Sequence changes in a nanobody against a DUF4440 domain-containing protein from Kurthia

The target is a DUF4440 domain-containing protein from Kurthia, and the sequence used may be one domain of it: MMQIYDLEMRLQDYVYDEFDQMMDEDFIEFGTIGTQYTKQDQLNAIGKESPPTERFFRVEDYEERFVDESVILVTYKTTNILTKQQALRSSIWRKKEKDWKLFFHQGTLIK

The binder is a nanobody, a single antibody domain, and the starting sequence is: QVQLVQSGGGLVQAGGSLRLSCAASVRTTGSILMGWYRQAPGKQRELVADITSDGRTIYADSGKGRFTISRDNAKNTVYLQMNRLKPEDTAVYYCHAFDLDDGRILAWGQGTQVTVSS

Residues are numbered sequentially along each chain, not by an antibody scheme. Every structure here is a computer prediction, and the binding outcomes are derived from those predictions, not from experiment.

The modelled site on the target mixes greasy and polar surface. Phe56 and Leu82 lie in loops beside the strand residue Asn80. Tyr14 sits in another loop, near the helix residues Gln42 and Ile46. Between these regions are Gly31, Thr32, Tyr37, Arg89 and Leu109. The binder covers the site mainly with its third loop, CDR3, where Leu100 packs against Phe56 and Leu82, Asp102 hydrogen-bonds with Thr32, and Ile105 rests on Tyr14 and Ile46. CDR1 and CDR2 add contacts around Phe56 and Leu82.

1. Predicted affinity annotation (Arg56Ile): improvement over the parent sequence. In CDR2, the Arg56 side chain hydrogen-bonds to the backbone of the target's Leu82; Ile56 only grazes that residue. Asp102 also stops packing on Thr32. The contacts alone do not explain the gain, though a hydrophobic side chain may suit the surroundings of Leu82. The swap is carried forward.

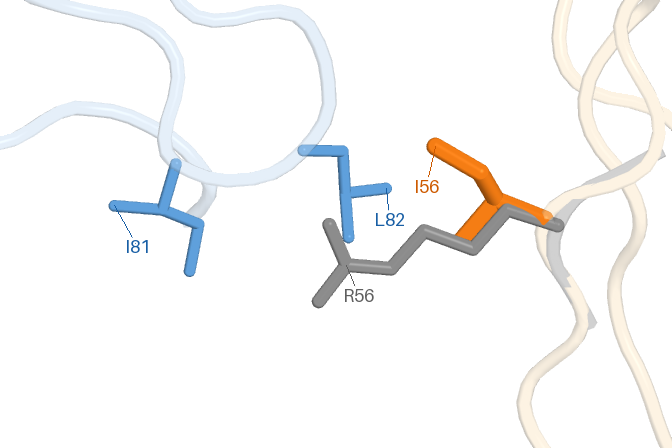
Arg56Ile in close-up, with the old side chain in gray, the new one in orange, and the target's Ile81 and Leu82 in blue. These views use one predicted model apiece and draw its polar contacts as dashes; the text goes by what most predictions agree on, which may be fewer bonds.

2. Binding after Asp101Leu and Gly103Arg together is predicted to be weaker, so the parent sequence stays. Both swaps are in CDR3. Leu101 keeps the backbone hydrogen bond to the target's Arg89 and the packing on Leu109. Arg103 keeps the backbone bond to Tyr14, packs on Phe57 and Arg89, and hydrogen-bonds with Tyr76 and His105. Losing the negative charge of Asp101 near Arg89 may contribute to the decline.

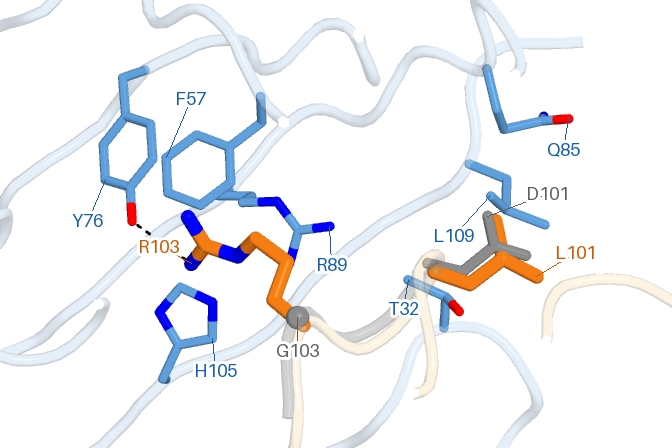
Asp101Leu and Gly103Arg, shown with the target's Thr32, Phe57, Tyr76, Gln85, Arg89, His105 and Leu109.

3. Annotation for the binder: Gly103Arg alone is predicted to make it bind the target no differently, and the parent sequence is kept. Arg103 makes the same new contacts as in the previous design, while Leu100 loses its backbone bond to Asn80. The new contacts may be offset by the like charge of the target's Arg89. The comparison also suggests that Asp101Leu accounts for the earlier decline.

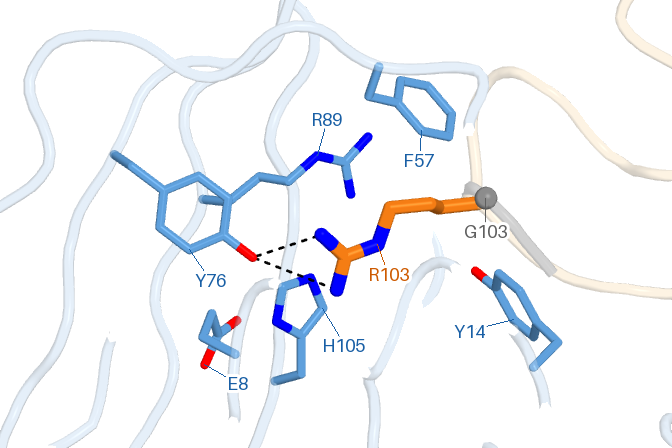
Gly103Arg, shown with the target's Glu8, Tyr14, Phe57, Tyr76, Arg89 and His105.

4. Predicted affinity annotation (Leu100Met with Asp101Leu): large decline from the parent sequence, which remains in place. Leu100 packs on the target's Phe56 and Leu82 and makes a backbone hydrogen bond to Asn80; Met100 packs on Thr83 instead. Leu101 loses the backbone bond to Arg89 and keeps only light contacts. Methionine's longer, more flexible side chain may fill the greasy patch less well, but the two swaps are not separated.

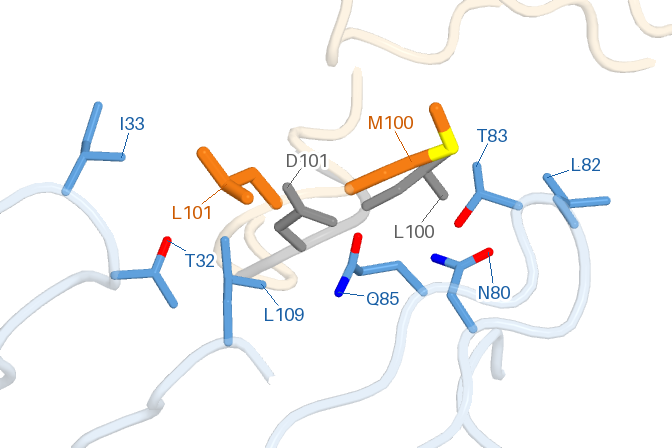
Leu100Met and Asp101Leu, shown with the target's Thr32, Ile33, Asn80, Leu82, Thr83, Gln85 and Leu109.

5. Binding after Leu100Gln and Ile105Leu is predicted to be far weaker, and neither swap is kept. In the parent sequence Leu100 covers the target's Phe56 and Leu82, while Ile105 packs on Tyr14, Ala45, Ile46 and Thr53. The altered binder has no reliable predicted placement, so its new contacts cannot be read. Polar glutamine is probably a poor match for Phe56 and Leu82, though the pair leaves the blame shared.

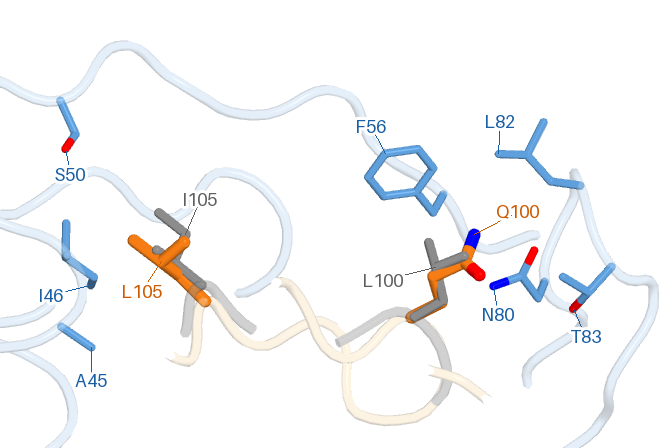
Leu100Gln and Ile105Leu, shown with the target's Ala45, Ile46, Ser50, Phe56, Asn80, Leu82 and Thr83.

6. Annotation for the binder: Leu100Ala plus Gly103Leu is predicted to make it bind the target much worse; the parent sequence is unchanged. Ala100 leaves Phe56 and Leu82 and makes only slight contact with Phe57 and Asn80. Leu103 packs on the target's Gln12 and Phe57 but gives up the backbone bond to Tyr14. Alanine is probably too small to replace leucine here, although the contribution of Leu103 remains unknown.

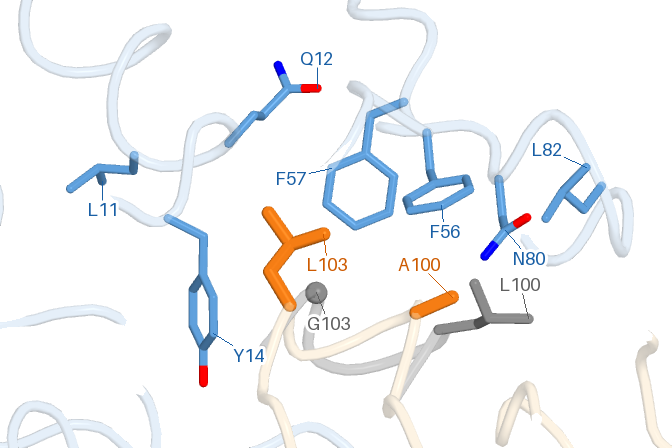
Leu100Ala and Gly103Leu, shown with the target's Leu11, Gln12, Tyr14, Phe56, Phe57, Asn80 and Leu82.

7. Predicted affinity annotation (Gly103Tyr): decline from the parent sequence, which is retained. Tyr103 keeps the backbone bond to the target's Tyr14 and packs on Gln12, Tyr14, Arg55, Phe56 and Phe57. Its side chain also hydrogen-bonds to the backbone of Glu54, Arg55 and Phe56. The one listed loss is Ile105's packing on Thr53. The contacts do not explain why a seemingly richer interface fares worse.

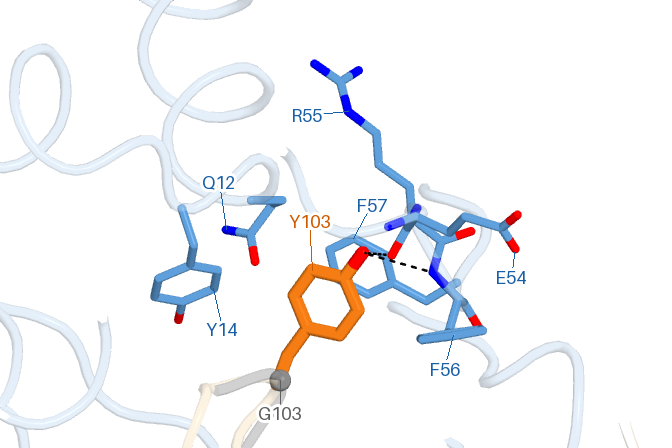
Gly103Tyr, shown with the target's Gln12, Tyr14, Glu54, Arg55, Phe56 and Phe57.

8. Binding after Gly103Arg and Ile105Pro is predicted to be stronger, and both swaps are carried forward. Arg103 packs on the target's Phe57, Tyr76 and Arg89 and hydrogen-bonds with Tyr76. Pro105 keeps the packing on Tyr14, Ala45 and Ile46 but loses Thr53. Since Gly103Arg alone changes little, the gain seems to depend on Ile105Pro, perhaps because proline stiffens the loop.

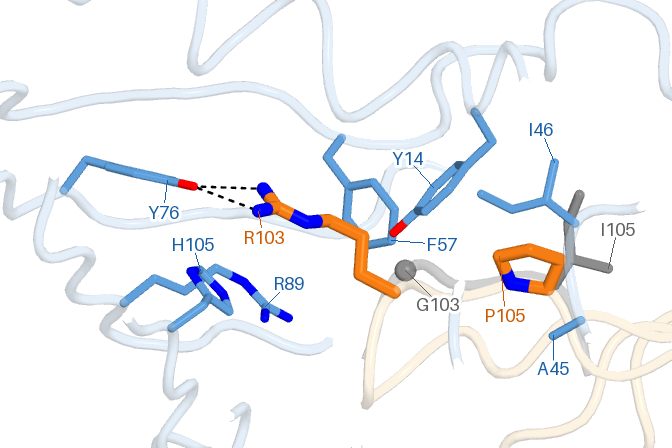
Gly103Arg and Ile105Pro, shown with the target's Tyr14, Ala45, Ile46, Phe57, Tyr76, Arg89 and His105.

9. Annotation for the binder: Arg103Val with Arg104Tyr is predicted to make it bind the target much worse, so the parent sequence stands. Val103 keeps the backbone bond to Tyr14 and the packing on Phe57 but loses Tyr76 and Arg89. Tyr104 stays on Tyr37 and Gln42, and its side chain hydrogen-bonds to the backbone of Asp41 and Gln42. Short, nonpolar valine cannot replace the arginine's hydrogen bond with Tyr76, which may be part of the cost.

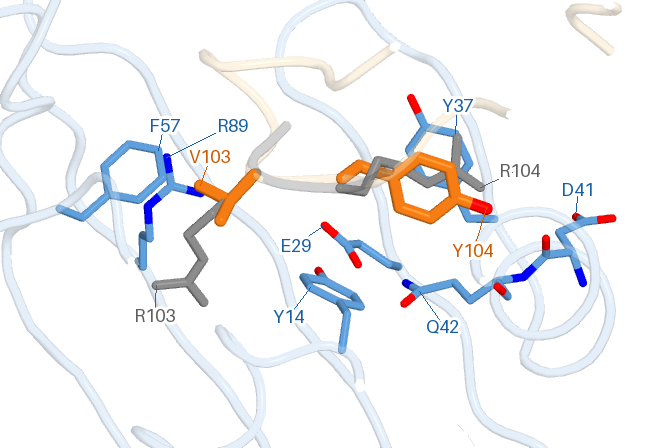
Arg103Val and Arg104Tyr, shown with the target's Tyr14, Glu29, Tyr37, Asp41, Gln42, Phe57 and Arg89.

10. Predicted affinity annotation (Thr52Ile with Arg104Asn): large decline from the parent sequence, which is kept. In CDR2, Ile52 still packs on the target's Leu82. In CDR3, Asn104 hydrogen-bonds with Glu29 and Gln42 and packs on Tyr37, but loses Arg104's packing on Tyr14. Much of the local contact survives, so the size of the drop is unexplained and cannot be assigned to either swap.

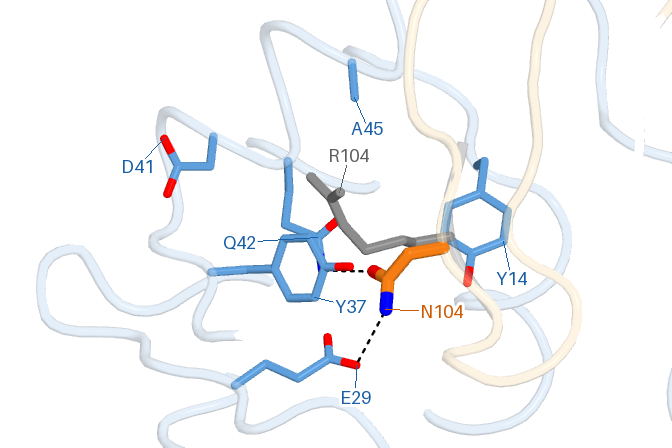
Arg104Asn, shown with the target's Tyr14, Glu29, Tyr37, Asp41, Gln42 and Ala45.

11. Binding after Phe98His and Asp102Val is predicted to be far weaker, and the parent sequence is unchanged. Phe98 packs on the target's Tyr14 and Thr53. Asp102 packs on Gly31 and hydrogen-bonds with Thr32, including its backbone, and with Tyr37. The altered binder cannot be placed dependably. Valine's side chain cannot form hydrogen bonds like those of Asp102, a likely part of the problem, but the histidine may matter too.

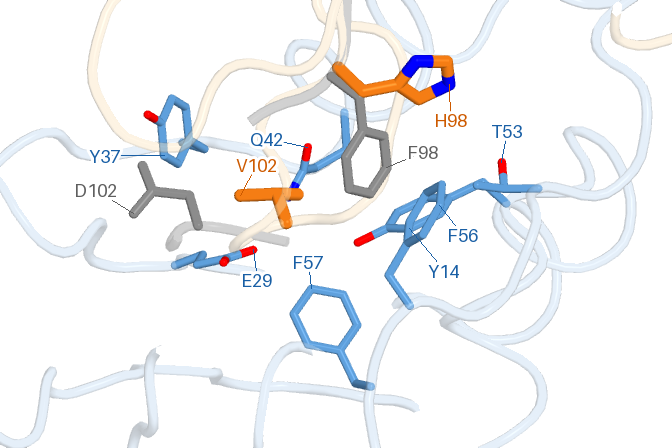
Phe98His and Asp102Val, laid onto the earlier design's pose, with the target's Tyr14, Glu29, Tyr37, Gln42, Thr53, Phe56 and Phe57.

12. Annotation for the binder: Arg104Ser together with Pro105Val is predicted to make it bind the target much worse; neither swap is kept. Arg104 packs on Tyr14, Tyr37 and Gln42 and hydrogen-bonds with Gln42, while Pro105 packs on Tyr14, Ala45 and Ile46. No trustworthy placement emerges for the replacements. Valine lacks proline's ring and may leave the loop looser, though the serine could equally be at fault.

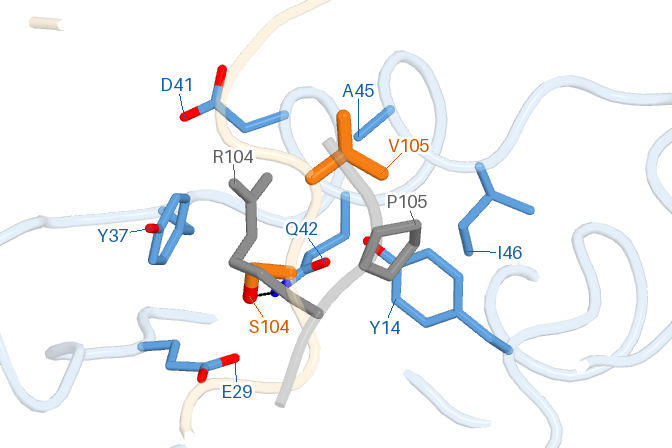
Arg104Ser and Pro105Val, shown with the target's Tyr14, Glu29, Tyr37, Asp41, Gln42, Ala45 and Ile46.

13. Predicted affinity annotation (Ser31Asn with Arg104Thr): improvement over the parent sequence, and both swaps are carried forward. In CDR1, Ser31 has no steady target contact, while Asn31 lightly meets Thr83 and Gln85. Thr104 keeps the packing on Tyr37 and the hydrogen bond with Gln42 but leaves Tyr14. Elsewhere, Ile58 gains packing on Phe56 and Asp102 on Tyr37. The contacts do not show which swap brings the gain.

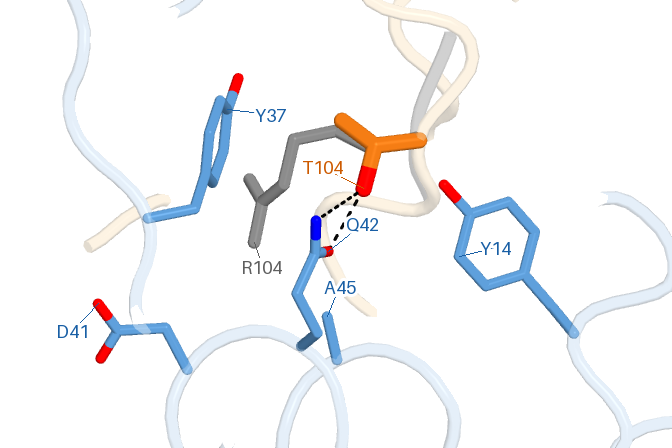
Arg104Thr, shown with the target's Tyr14, Tyr37, Asp41, Gln42 and Ala45.

14. Binding after Asp102Leu and Arg103His is predicted to be far weaker, so the parent sequence remains. Leu102 packs on the target's Glu29, Tyr37 and Gln42, losing the hydrogen bonds with Thr32 and Tyr37. His103 keeps the backbone bond to Tyr14 and hydrogen-bonds with Glu29 and His105. The whole binder shifts, and its Tyr37 and Arg45 leave the target's Pro51. Leucine's inability to replace the aspartate's hydrogen bonds may contribute.

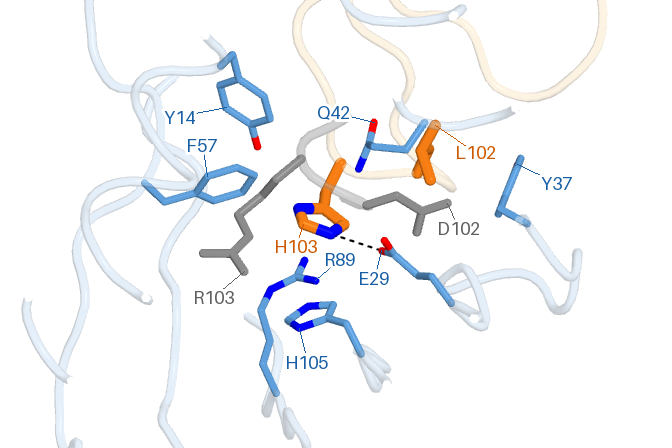
Asp102Leu and Arg103His, shown with the target's Tyr14, Glu29, Tyr37, Gln42, Phe57, Arg89 and His105.

15. Annotation for the binder: Leu100Ser plus Pro105Val is predicted to make it bind the target much worse, and the parent sequence is retained. Ser100 still packs on Phe56 and hydrogen-bonds with Asn80, but leaves Leu82. Val105 keeps Tyr14 and Ala45, adds a backbone bond to Tyr14 and loses Ile46. Small, polar serine probably covers the greasy patch poorly, though the swaps are not separated.

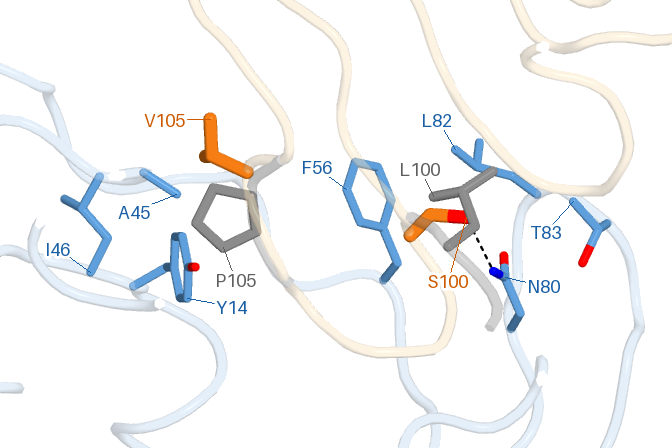
Leu100Ser and Pro105Val, shown with the target's Tyr14, Ala45, Ile46, Phe56, Asn80, Leu82 and Thr83.

16. Predicted affinity annotation (Asp101Ser with Asp102Leu): large decline from the parent sequence, which stays. Asp101 packs on the target's Thr32 and Leu109 and makes a backbone bond to Arg89; Asp102 hydrogen-bonds with Thr32 and Tyr37. The modelled position of the altered binder is too uncertain to interpret. Removing two negative charges beside a site containing Arg89 may be costly, but the shares are unknown.

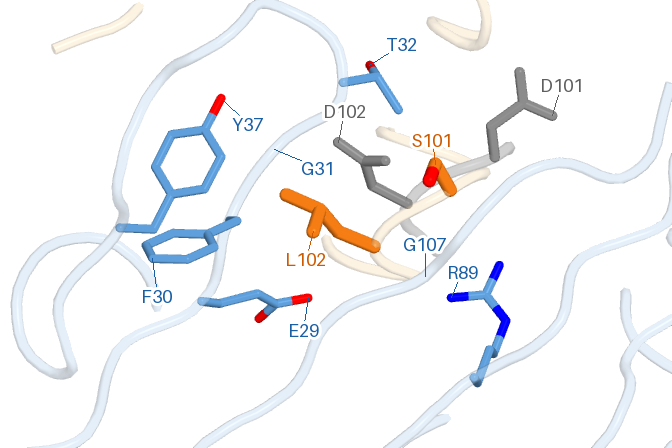
Asp101Ser and Asp102Leu, shown with the target's Glu29, Phe30, Gly31, Thr32, Tyr37, Arg89 and Gly107.

17. Binding after Ile56Val and Ile58Arg is predicted to be the same, and the parent sequence is kept. Both positions are in CDR2. Val56 loses the light touch on Leu82, while Arg58 still packs on Phe56 and Leu82 and adds a salt bridge with the target's Glu54. Leu100 also regains its backbone bond to Asn80. The salt bridge brings no visible net benefit, perhaps because burying charge has its own cost.

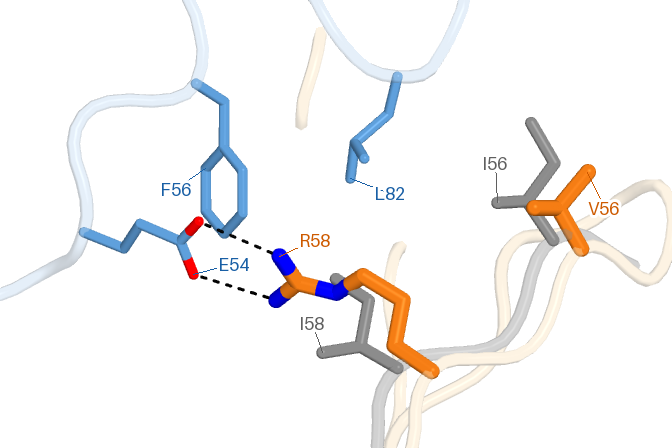
Ile56Val and Ile58Arg, shown with the target's Glu54, Phe56 and Leu82.

18. Annotation for the binder: Asp102Tyr is predicted to make it bind the target much worse, leaving the parent sequence in place. This swap stands alone, so the loss belongs to position 102. Asp102 packs on Gly31 and Tyr37 and hydrogen-bonds with Thr32 and Tyr37; Tyr102 yields no dependable placement. Tyrosine is much larger and lacks the negative charge, so it probably cannot take the aspartate's place.

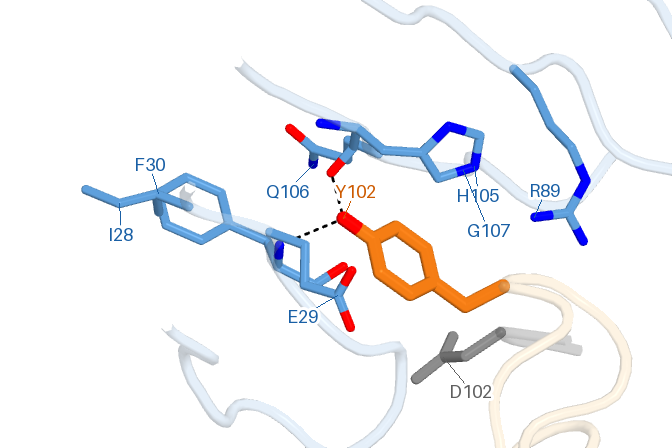
Asp102Tyr, shown with the target's Ile28, Glu29, Phe30, Arg89, His105, Gln106 and Gly107.

19. Predicted affinity annotation (Leu106Trp): large decline from the parent sequence, which is unchanged. Leu106, near the end of CDR3, makes only light contact with the target's Tyr37 and Ala45. With Trp106, the binder's position on the target can no longer be predicted reliably. Tryptophan's much greater bulk may not fit here.

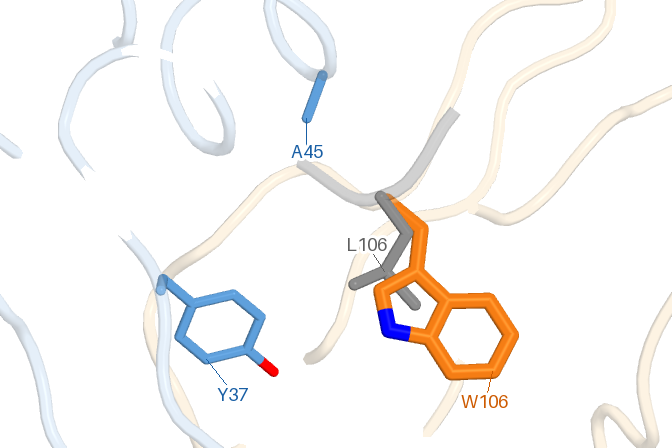
Leu106Trp, shown with the target's Tyr37 and Ala45.

The best design overall is the one first reached with Ser31Asn and Arg104Thr. It also carries Arg56Ile, Gly103Arg and Ile105Pro, and is predicted to bind far more strongly than the starting sequence. Its full sequence is: QVQLVQSGGGLVQAGGSLRLSCAASVRTTGNILMGWYRQAPGKQRELVADITSDGITIYADSGKGRFTISRDNAKNTVYLQMNRLKPEDTAVYYCHAFDLDDRTPLAWGQGTQVTVSS

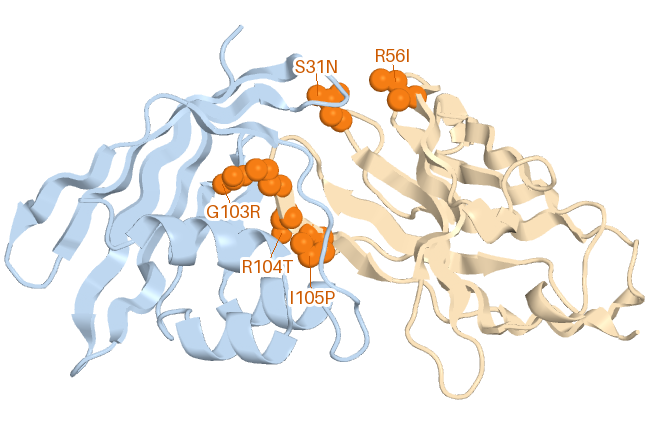
The whole final complex, with the target in pale blue, the binder in pale orange, and the side chains that differ from the start as orange spheres.

What the predictions favor is a CDR3 that matches each part of this target in turn. Against Phe56 and Leu82, position 100 favors leucine: methionine, glutamine, alanine and serine all accompany large losses, though always with a second swap. Nearby, position 56 favors isoleucine over arginine, and position 58 seems to accept either isoleucine or arginine.

Facing Thr32 and Tyr37, position 102 most clearly needs aspartate. Tyrosine fails there alone, and valine and leucine fail in combinations. Aspartate also looks preferable at 101, near Arg89. Position 103 tolerates arginine, which pairs well with Pro105, while tyrosine costs affinity in the models.

Over Tyr14, Ala45 and Ile46, position 105 favors proline; valine in its place appears only in failed pairs. Position 104, facing Tyr37 and Gln42, does best with threonine, although that result is tied to Ser31Asn. The predictions advise against tryptophan at 106, against polar or undersized side chains at 100, and against giving up the aspartate at 102. They also caution that added contacts, as with Tyr103, need not mean stronger predicted binding.